# Reading a nanobody interface on a blue copper domain

The target is a blue (type 1) copper domain-containing protein from unclassified Flavobacteriales, possibly just one domain of it, and the binder is a 115-residue nanobody.

Target sequence: MKRLLLLFIPLMFFFSCEKEKSNSEEEVSSTITHTIFAGNFYYDPPSITINQGEEIRWINDGGLHDVNGEINSLTNMPFDNPETFNSPSTSIVGDEIYRHTFNAPGFYNYDCSVGGHALNGMTATITVVAVD

Starting nanobody: EVQLVESGGGLVQTGDSLRLSCAASGSISGIKVMAWFRQAPGKQRELVARVFRSGTIEYADFAKVRFTISRDTAKQTVYLQMSSLRPEDTAVYYCAVMSSSDPYWGQGTQVTVSS

In silico complex, binder last:
């Protein structure tokens, strides 16, 4: 008599979701956010140094302004920035115009592209320092 | 009503110095920037130098070595010391004060540098 042992035991054990315990370190880090005020005809501070991976926000301080890191408004040539960045314009006092996280180290120039503002001195710089 | 009054312009020789001053005729609240601009005949107006309320100073490239901006906050007055003047510095020099409201502009003072 041949003994056929047919073992089709469905493995019904749901191992609990033993997911590997890989947590994102991003949850424990805080982003440093710098504030720049944009008004007629300035960015304040007009020159800022930040670490790579830090963020800048621009707050409207009065007038119609944007944050233009793409085409130099005085020369109509591209800025030679490590990253390009560009915002819509706003005239709402106290509103955030824009925010940007800077990941490429180097020197940045930007201006306000609203007509005449750069000619009247609405230009600024950012230095992004590489982090080890 | 507030007016900005520039003074100290004139006719000078190449290599001379001039000191421009600009004083407000009334109180201006919320000053963010005090600045000097210049405009030569047939050219666009250009920034020469500015000082922020924080004390930060910025110069145009042509001004970095030869010009010095300073201020007297008690008098609401900004100065431009110009040294080693050249014929290409010939222009009308304008004072400007930027605040959260509309900017104030002076009427300008003529600087003429002869060779």

Every structure and effect described here comes from a computed prediction of the complex, and none is measured. Residues are numbered sequentially along each chain, without an antibody numbering scheme.

The starting design uses all three CDRs and part of its framework. In CDR1, K32 and V33 lie against target Y42, and K32 forms a salt bridge with target D61. In CDR2, F52 covers target D44 and P46, E58 also meets P46, and R50 hydrogen-bonds to the backbone of target G121 and T123. In CDR3, M98 rests on target N40 and P103 on target F41.

The framework faces a helical stretch of the target, with F37 against N120, Q44 against L119, and R45 hydrogen-bonded to N120. Each mutant is built on, and compared with, the best design so far, which I call the parent sequence.

## 1. T56A

T56A, in CDR2, is predicted to impair binding. The threonine only grazes target P46, whereas alanine settles against it, and new hydrogen bonds join binder R50 to the backbone of target F41 and the binder S101 backbone to target N40. These gains do not explain the decline. The parent sequence keeps T56.

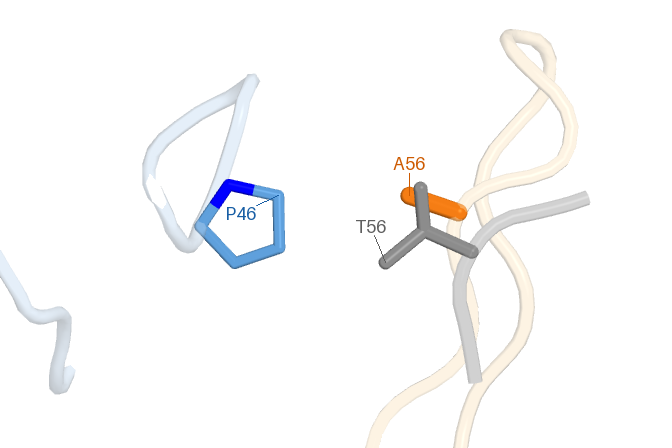
T56A beside target P46, with the old side chain in gray, the new one in orange and target residues in blue. Here and below, any dashes link polar atoms that lie close in one sampled model; the description keeps to bonds found in a majority of the models.

## 2. T56S

With T56S the predicted effect is negative, and the nanobody can no longer be placed reliably. Serine retains the hydroxyl but lacks the methyl group. Since alanine also falls short, threonine's branched shape may help support this part of CDR2.

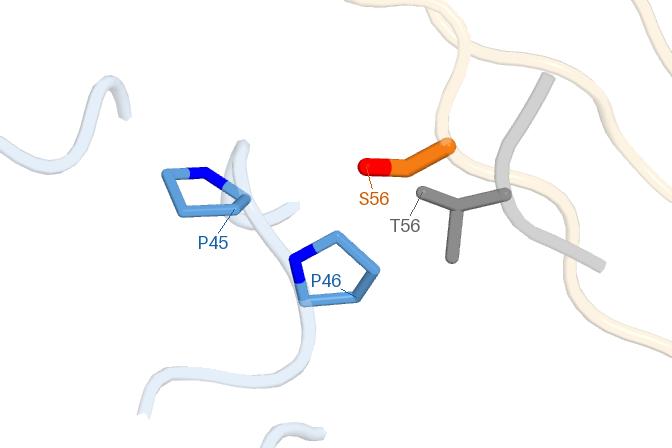
T56S with target P45 and P46.

## 3. E58D

E58D, also in CDR2, gives much higher predicted affinity. Aspartate meets target P46 just as glutamate does, and binder M98 picks up a contact with target F41. Holding the same charge one methylene closer to the backbone may let the surfaces seat better, though the contact changes are modest for so large a gain. This mutant becomes the parent sequence.

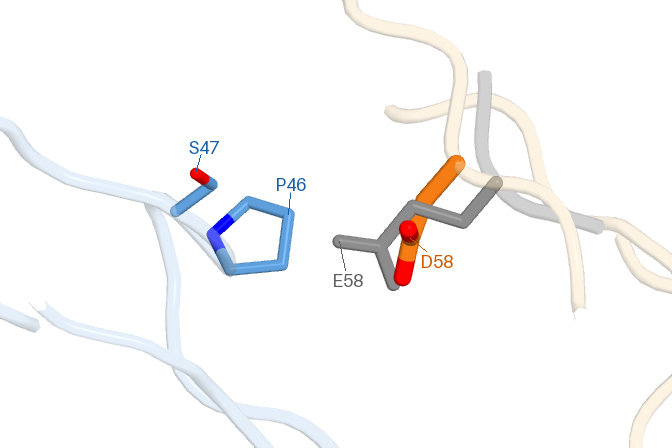
E58D with target P46 and S47.

## 4. R50S/D58E

The modelled interface deteriorates sharply with R50S/D58E, and no dependable pose emerges. Serine is probably too short to reproduce arginine's hydrogen bonds to the backbone of target G121 and T123. However, D58E also undoes the previous gain, so the cost of losing R50 cannot be separated out.

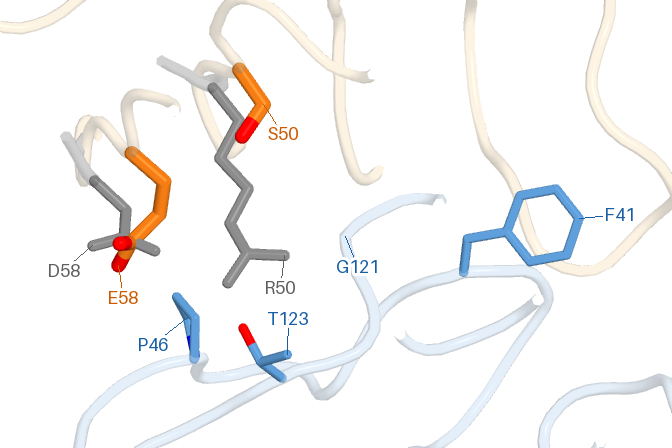
R50S/D58E with target F41, P46, G121 and T123.

## 5. S100A

S100A, in CDR3, leaves predicted affinity essentially unchanged. Serine brushes target D61, and alanine makes similarly faint contact with target N40, Y42, D61 and G62. The hydroxyl seems to contribute little, and the parent sequence stays as it is.

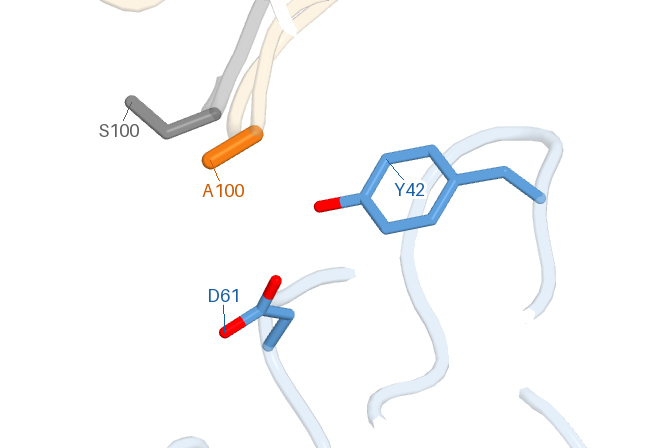
S100A with target Y42 and D61.

## 6. D58G

For D58G, predicted affinity is lower. Glycine has no side chain to lay against target P46, and contacts also disappear elsewhere: binder F37 with target G121, binder M98 with target F41, and the hydrogen bond from binder R45 to target N120. The spread of these losses suggests that position 58 affects how the whole nanobody sits.

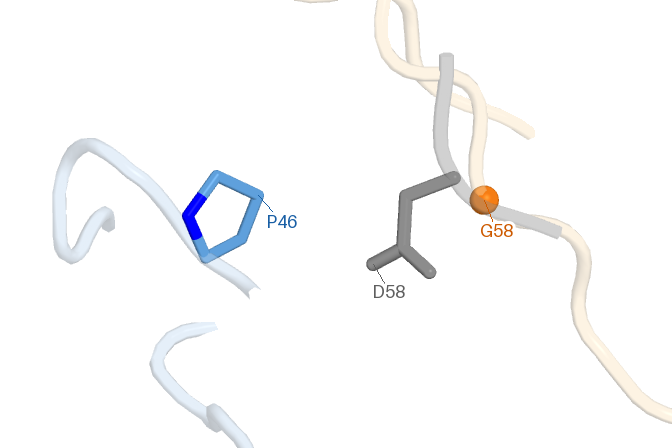
D58G beside target P46.

## 7. V33W/R50L

V33W/R50L is predicted to impair binding severely, leaving the binding mode uncertain. In CDR1, tryptophan puts a large ring where a compact valine meets target Y42. In CDR2, the leucine side chain cannot donate hydrogen bonds to the backbone of target G121 and T123. Crowding, lost bonds or both could be responsible.

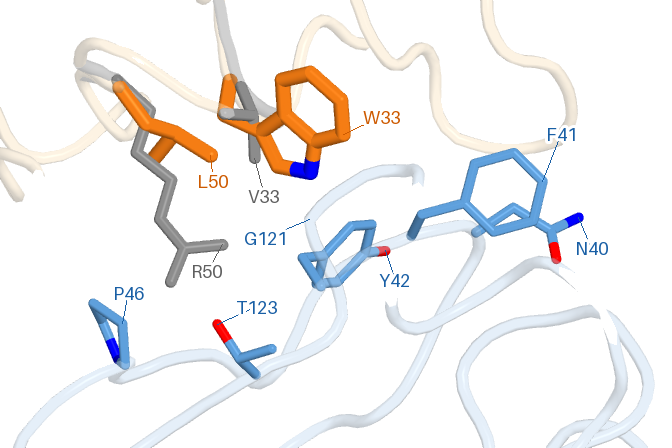
V33W/R50L laid onto the parent sequence's pose, with target residues including Y42, G121 and T123.

## 8. S100D

The modelled interface improves with S100D. Serine's light touch on target D61 is lost and aspartate makes no consistent target contact, but binder K32 gains a hydrogen bond to target Y42. The benefit may therefore be indirect, perhaps through the arrangement of the loops. D100 joins D58 in the parent sequence.

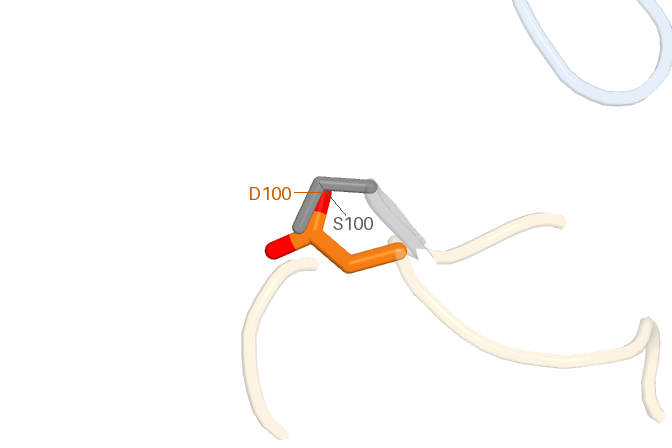
S100D, with no target residue close enough to be drawn.

## 9. F52N/S99D

F52N/S99D has a strongly negative predicted effect, and the complex has no well-defined arrangement. In the parent sequence, the F52 ring spans target Y42, D44 and P46, a surface that a small polar asparagine would struggle to cover. S99D adds a charge to CDR3 where serine just reaches target N40. Losing the ring is a plausible cause, but this pair does not isolate it.

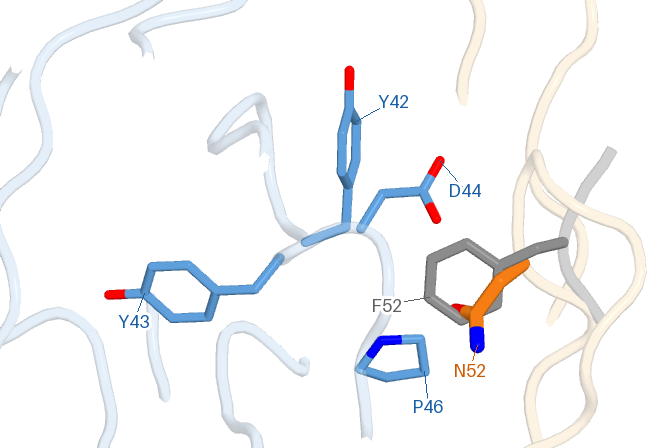
F52N laid onto the parent sequence's pose, with target Y42, Y43, D44 and P46.

## 10. D58Y

Predicted affinity is far lower with D58Y, and the nanobody's position becomes uncertain. The replacement exchanges a short acid next to target P46 for a bulky aromatic ring. Tyrosine often stacks well on proline, but there may be no room for that geometry here.

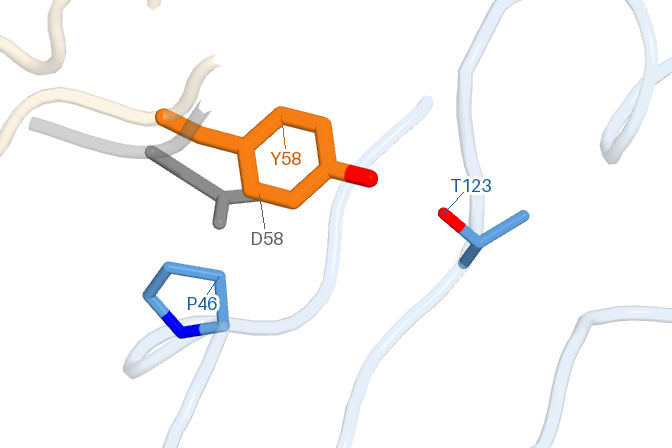
D58Y with target P46 and T123.

## 11. K32T/F52W

With K32T/F52W the modelled interface deteriorates greatly, and no trustworthy pose is found. Threonine has neither the reach nor the charge of lysine, which lies along target Y42, hydrogen-bonds to it and pairs with target D61. Tryptophan meanwhile enlarges the ring over target Y42, D44 and P46. Either replacement could account for the result.

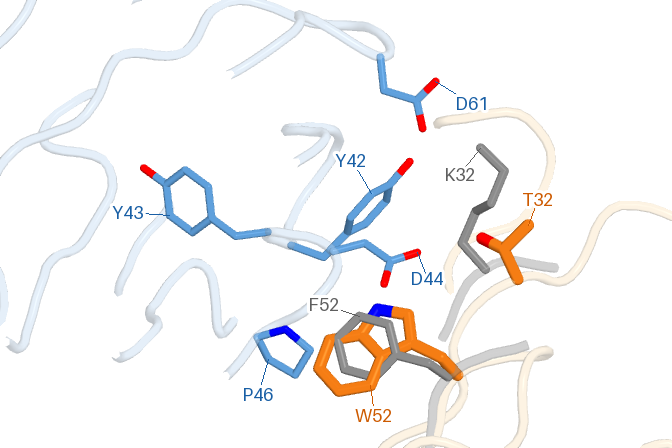
K32T/F52W laid onto the parent sequence's pose, with target residues including Y42, D44, P46 and D61.

## 12. F52K

F52K is predicted to impair binding substantially. One might expect lysine to pair with target D44, but the nanobody adopts a different pose. K52 leaves the target's Y42, D44 and P46 patch for N120, lying against that residue and making hydrogen bonds that include one to its backbone. I infer that a flexible, charged chain cannot hold the original orientation as the flat ring does.

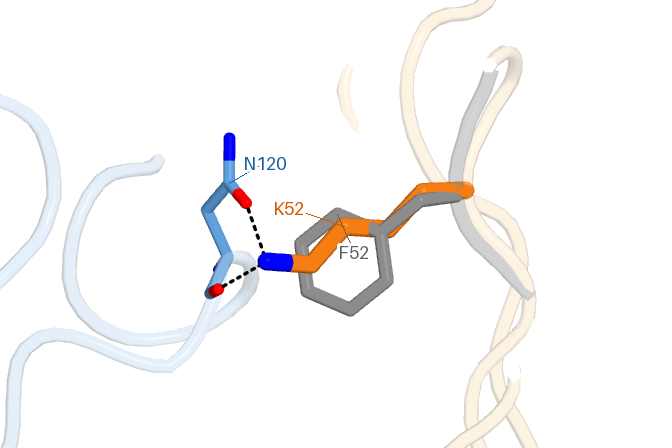
F52K beside target N120, with the parent binder laid onto the new pose.

## 13. F52Y/D58N

The predicted effect of F52Y/D58N is strongly negative, although both replacements are conservative. Tyrosine keeps the contacts with target Y42, D44 and P46 and adds a hydrogen bond to the backbone of target Y43. Asparagine still meets target P46, and the binder D100 backbone gains a hydrogen bond to target N40.

Nothing in these contacts explains the drop. Burying a hydroxyl at 52 or losing the charge at 58 might be costly, but the two cannot be told apart.

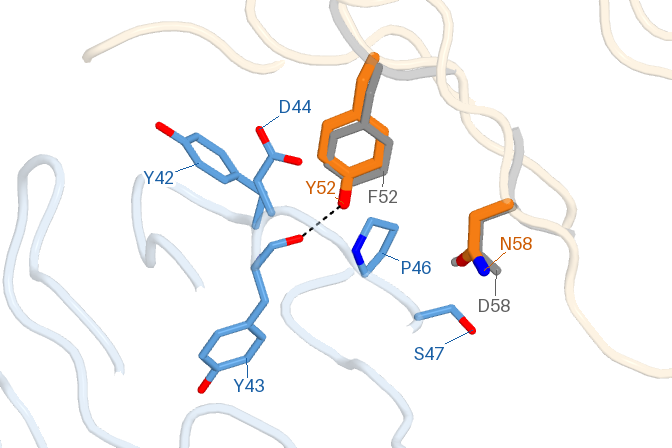
F52Y/D58N with target Y42, Y43, D44, P46 and S47.

## 14. F52W

F52W alone makes predicted affinity much lower, again without a reliable pose. The surface formed by target Y42, D44 and P46 seems to need phenylalanine's particular size and shape as well as its aromatic character. This replacement is enough to produce a loss like that of mutant 11, so the importance of K32 remains open.

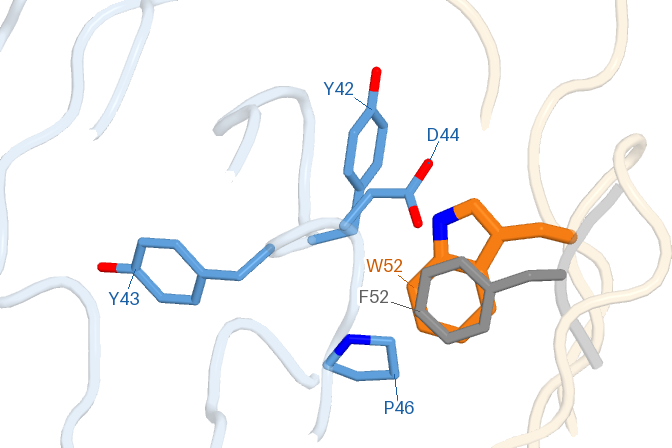
F52W with target Y42, Y43, D44 and P46.

## 15. D58E

Returning to the starting residue with D58E makes the modelled interface deteriorate markedly. Both acids contact target P46, so the contacts give no explanation. Still, the result mirrors mutant 3, and the preference for the shorter acid holds with either serine or aspartate at binder position 100.

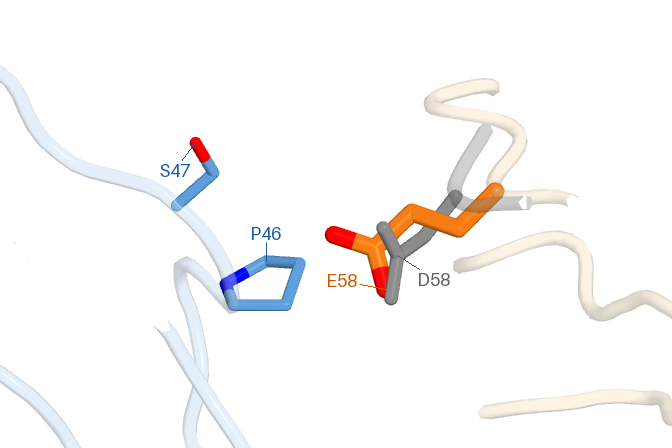
D58E with target P46 and S47.

## 16. D58M

D58M is predicted to impair binding. Methionine touches target P46 and extends to S47, while binder F52 loses its contact with target D44, so the longer chain may be nudging the ring. Yet methionine costs less than glutamate, which means length alone cannot explain the preferences here. The parent sequence retains D58.

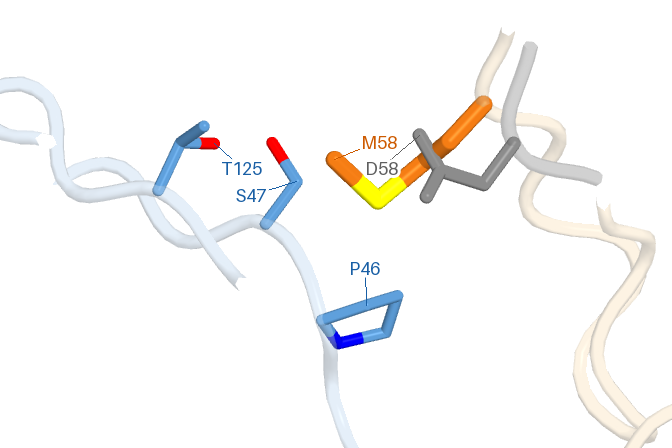
D58M with target P46, S47 and T125.

## 17. D100A/P103A

The CDR3 pair D100A/P103A is predicted to improve binding. Where aspartate had no lasting target contact, A100 lies against target D61 and forms a backbone-to-backbone hydrogen bond with target N40. A103 keeps proline's contact with target F41. Binder M98 gains a contact with target N40 and the S101 backbone hydrogen-bonds to it, while binder K32 loses its hydrogen bond to target Y42.

Removing a negative charge near target D61 and releasing proline's backbone constraint may together let the loop come closer. Alanine at 100 was neutral against serine in mutant 5, and P103A is never tested alone, so the credit belongs to the pair. Both replacements are carried forward.

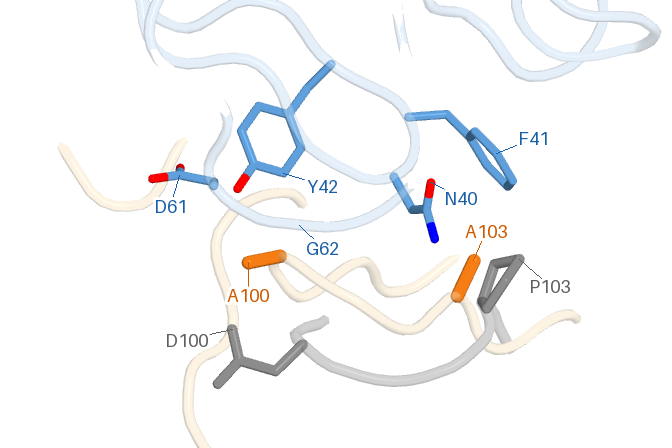
D100A/P103A with target N40, F41, Y42, D61 and G62.

## The resulting design

Mutant 17 is the best overall, differing from the start by E58D/S100A/P103A. Its interface is modelled with confidence, and its predicted affinity is much higher than that of the starting design.

Final nanobody: EVQLVESGGGLVQTGDSLRLSCAASGSISGIKVMAWFRQAPGKQRELVARVFRSGTIDYADFAKVRFTISRDTAKQTVYLQMSSLRPEDTAVYYCAVMSASDAYWGQGTQVTVSS

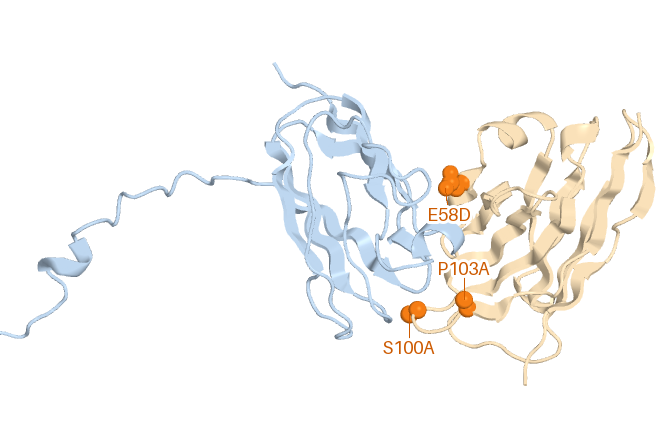
The whole final complex, with the target in pale blue, the binder in pale orange and the side chains that differ from the start as orange spheres.

## What this target wants from a binder

The predictions favor a precisely fitted CDR2 around target P46. Phenylalanine at binder position 52 covers target Y42, D44 and P46, and threonine at 56 outperforms alanine and serine. At 58, aspartate beats every alternative tried, even though it is not among the final model's main contacts.

In CDR3, the predictions favor alanines at 100 and 103 together, with backbone hydrogen bonds to target N40, and with M98 and A103 against target F41.

Elsewhere, the best model keeps binder K32 paired with target D61, a compact V33 against target Y42, and the long donor R50 reaching the backbone of target G121 and T123. These three were changed only in double mutants, so their individual worth is uncertain. Framework residues F37, Q44, R45 and W105, never varied, cover the target's L119–G121 stretch.

The predictions argue against tryptophan or lysine at binder position 52, and against glutamate, tyrosine, methionine or glycine at 58. They also caution against choosing a replacement simply for an extra hydrogen bond, since several mutants gain one and still have lower predicted affinity.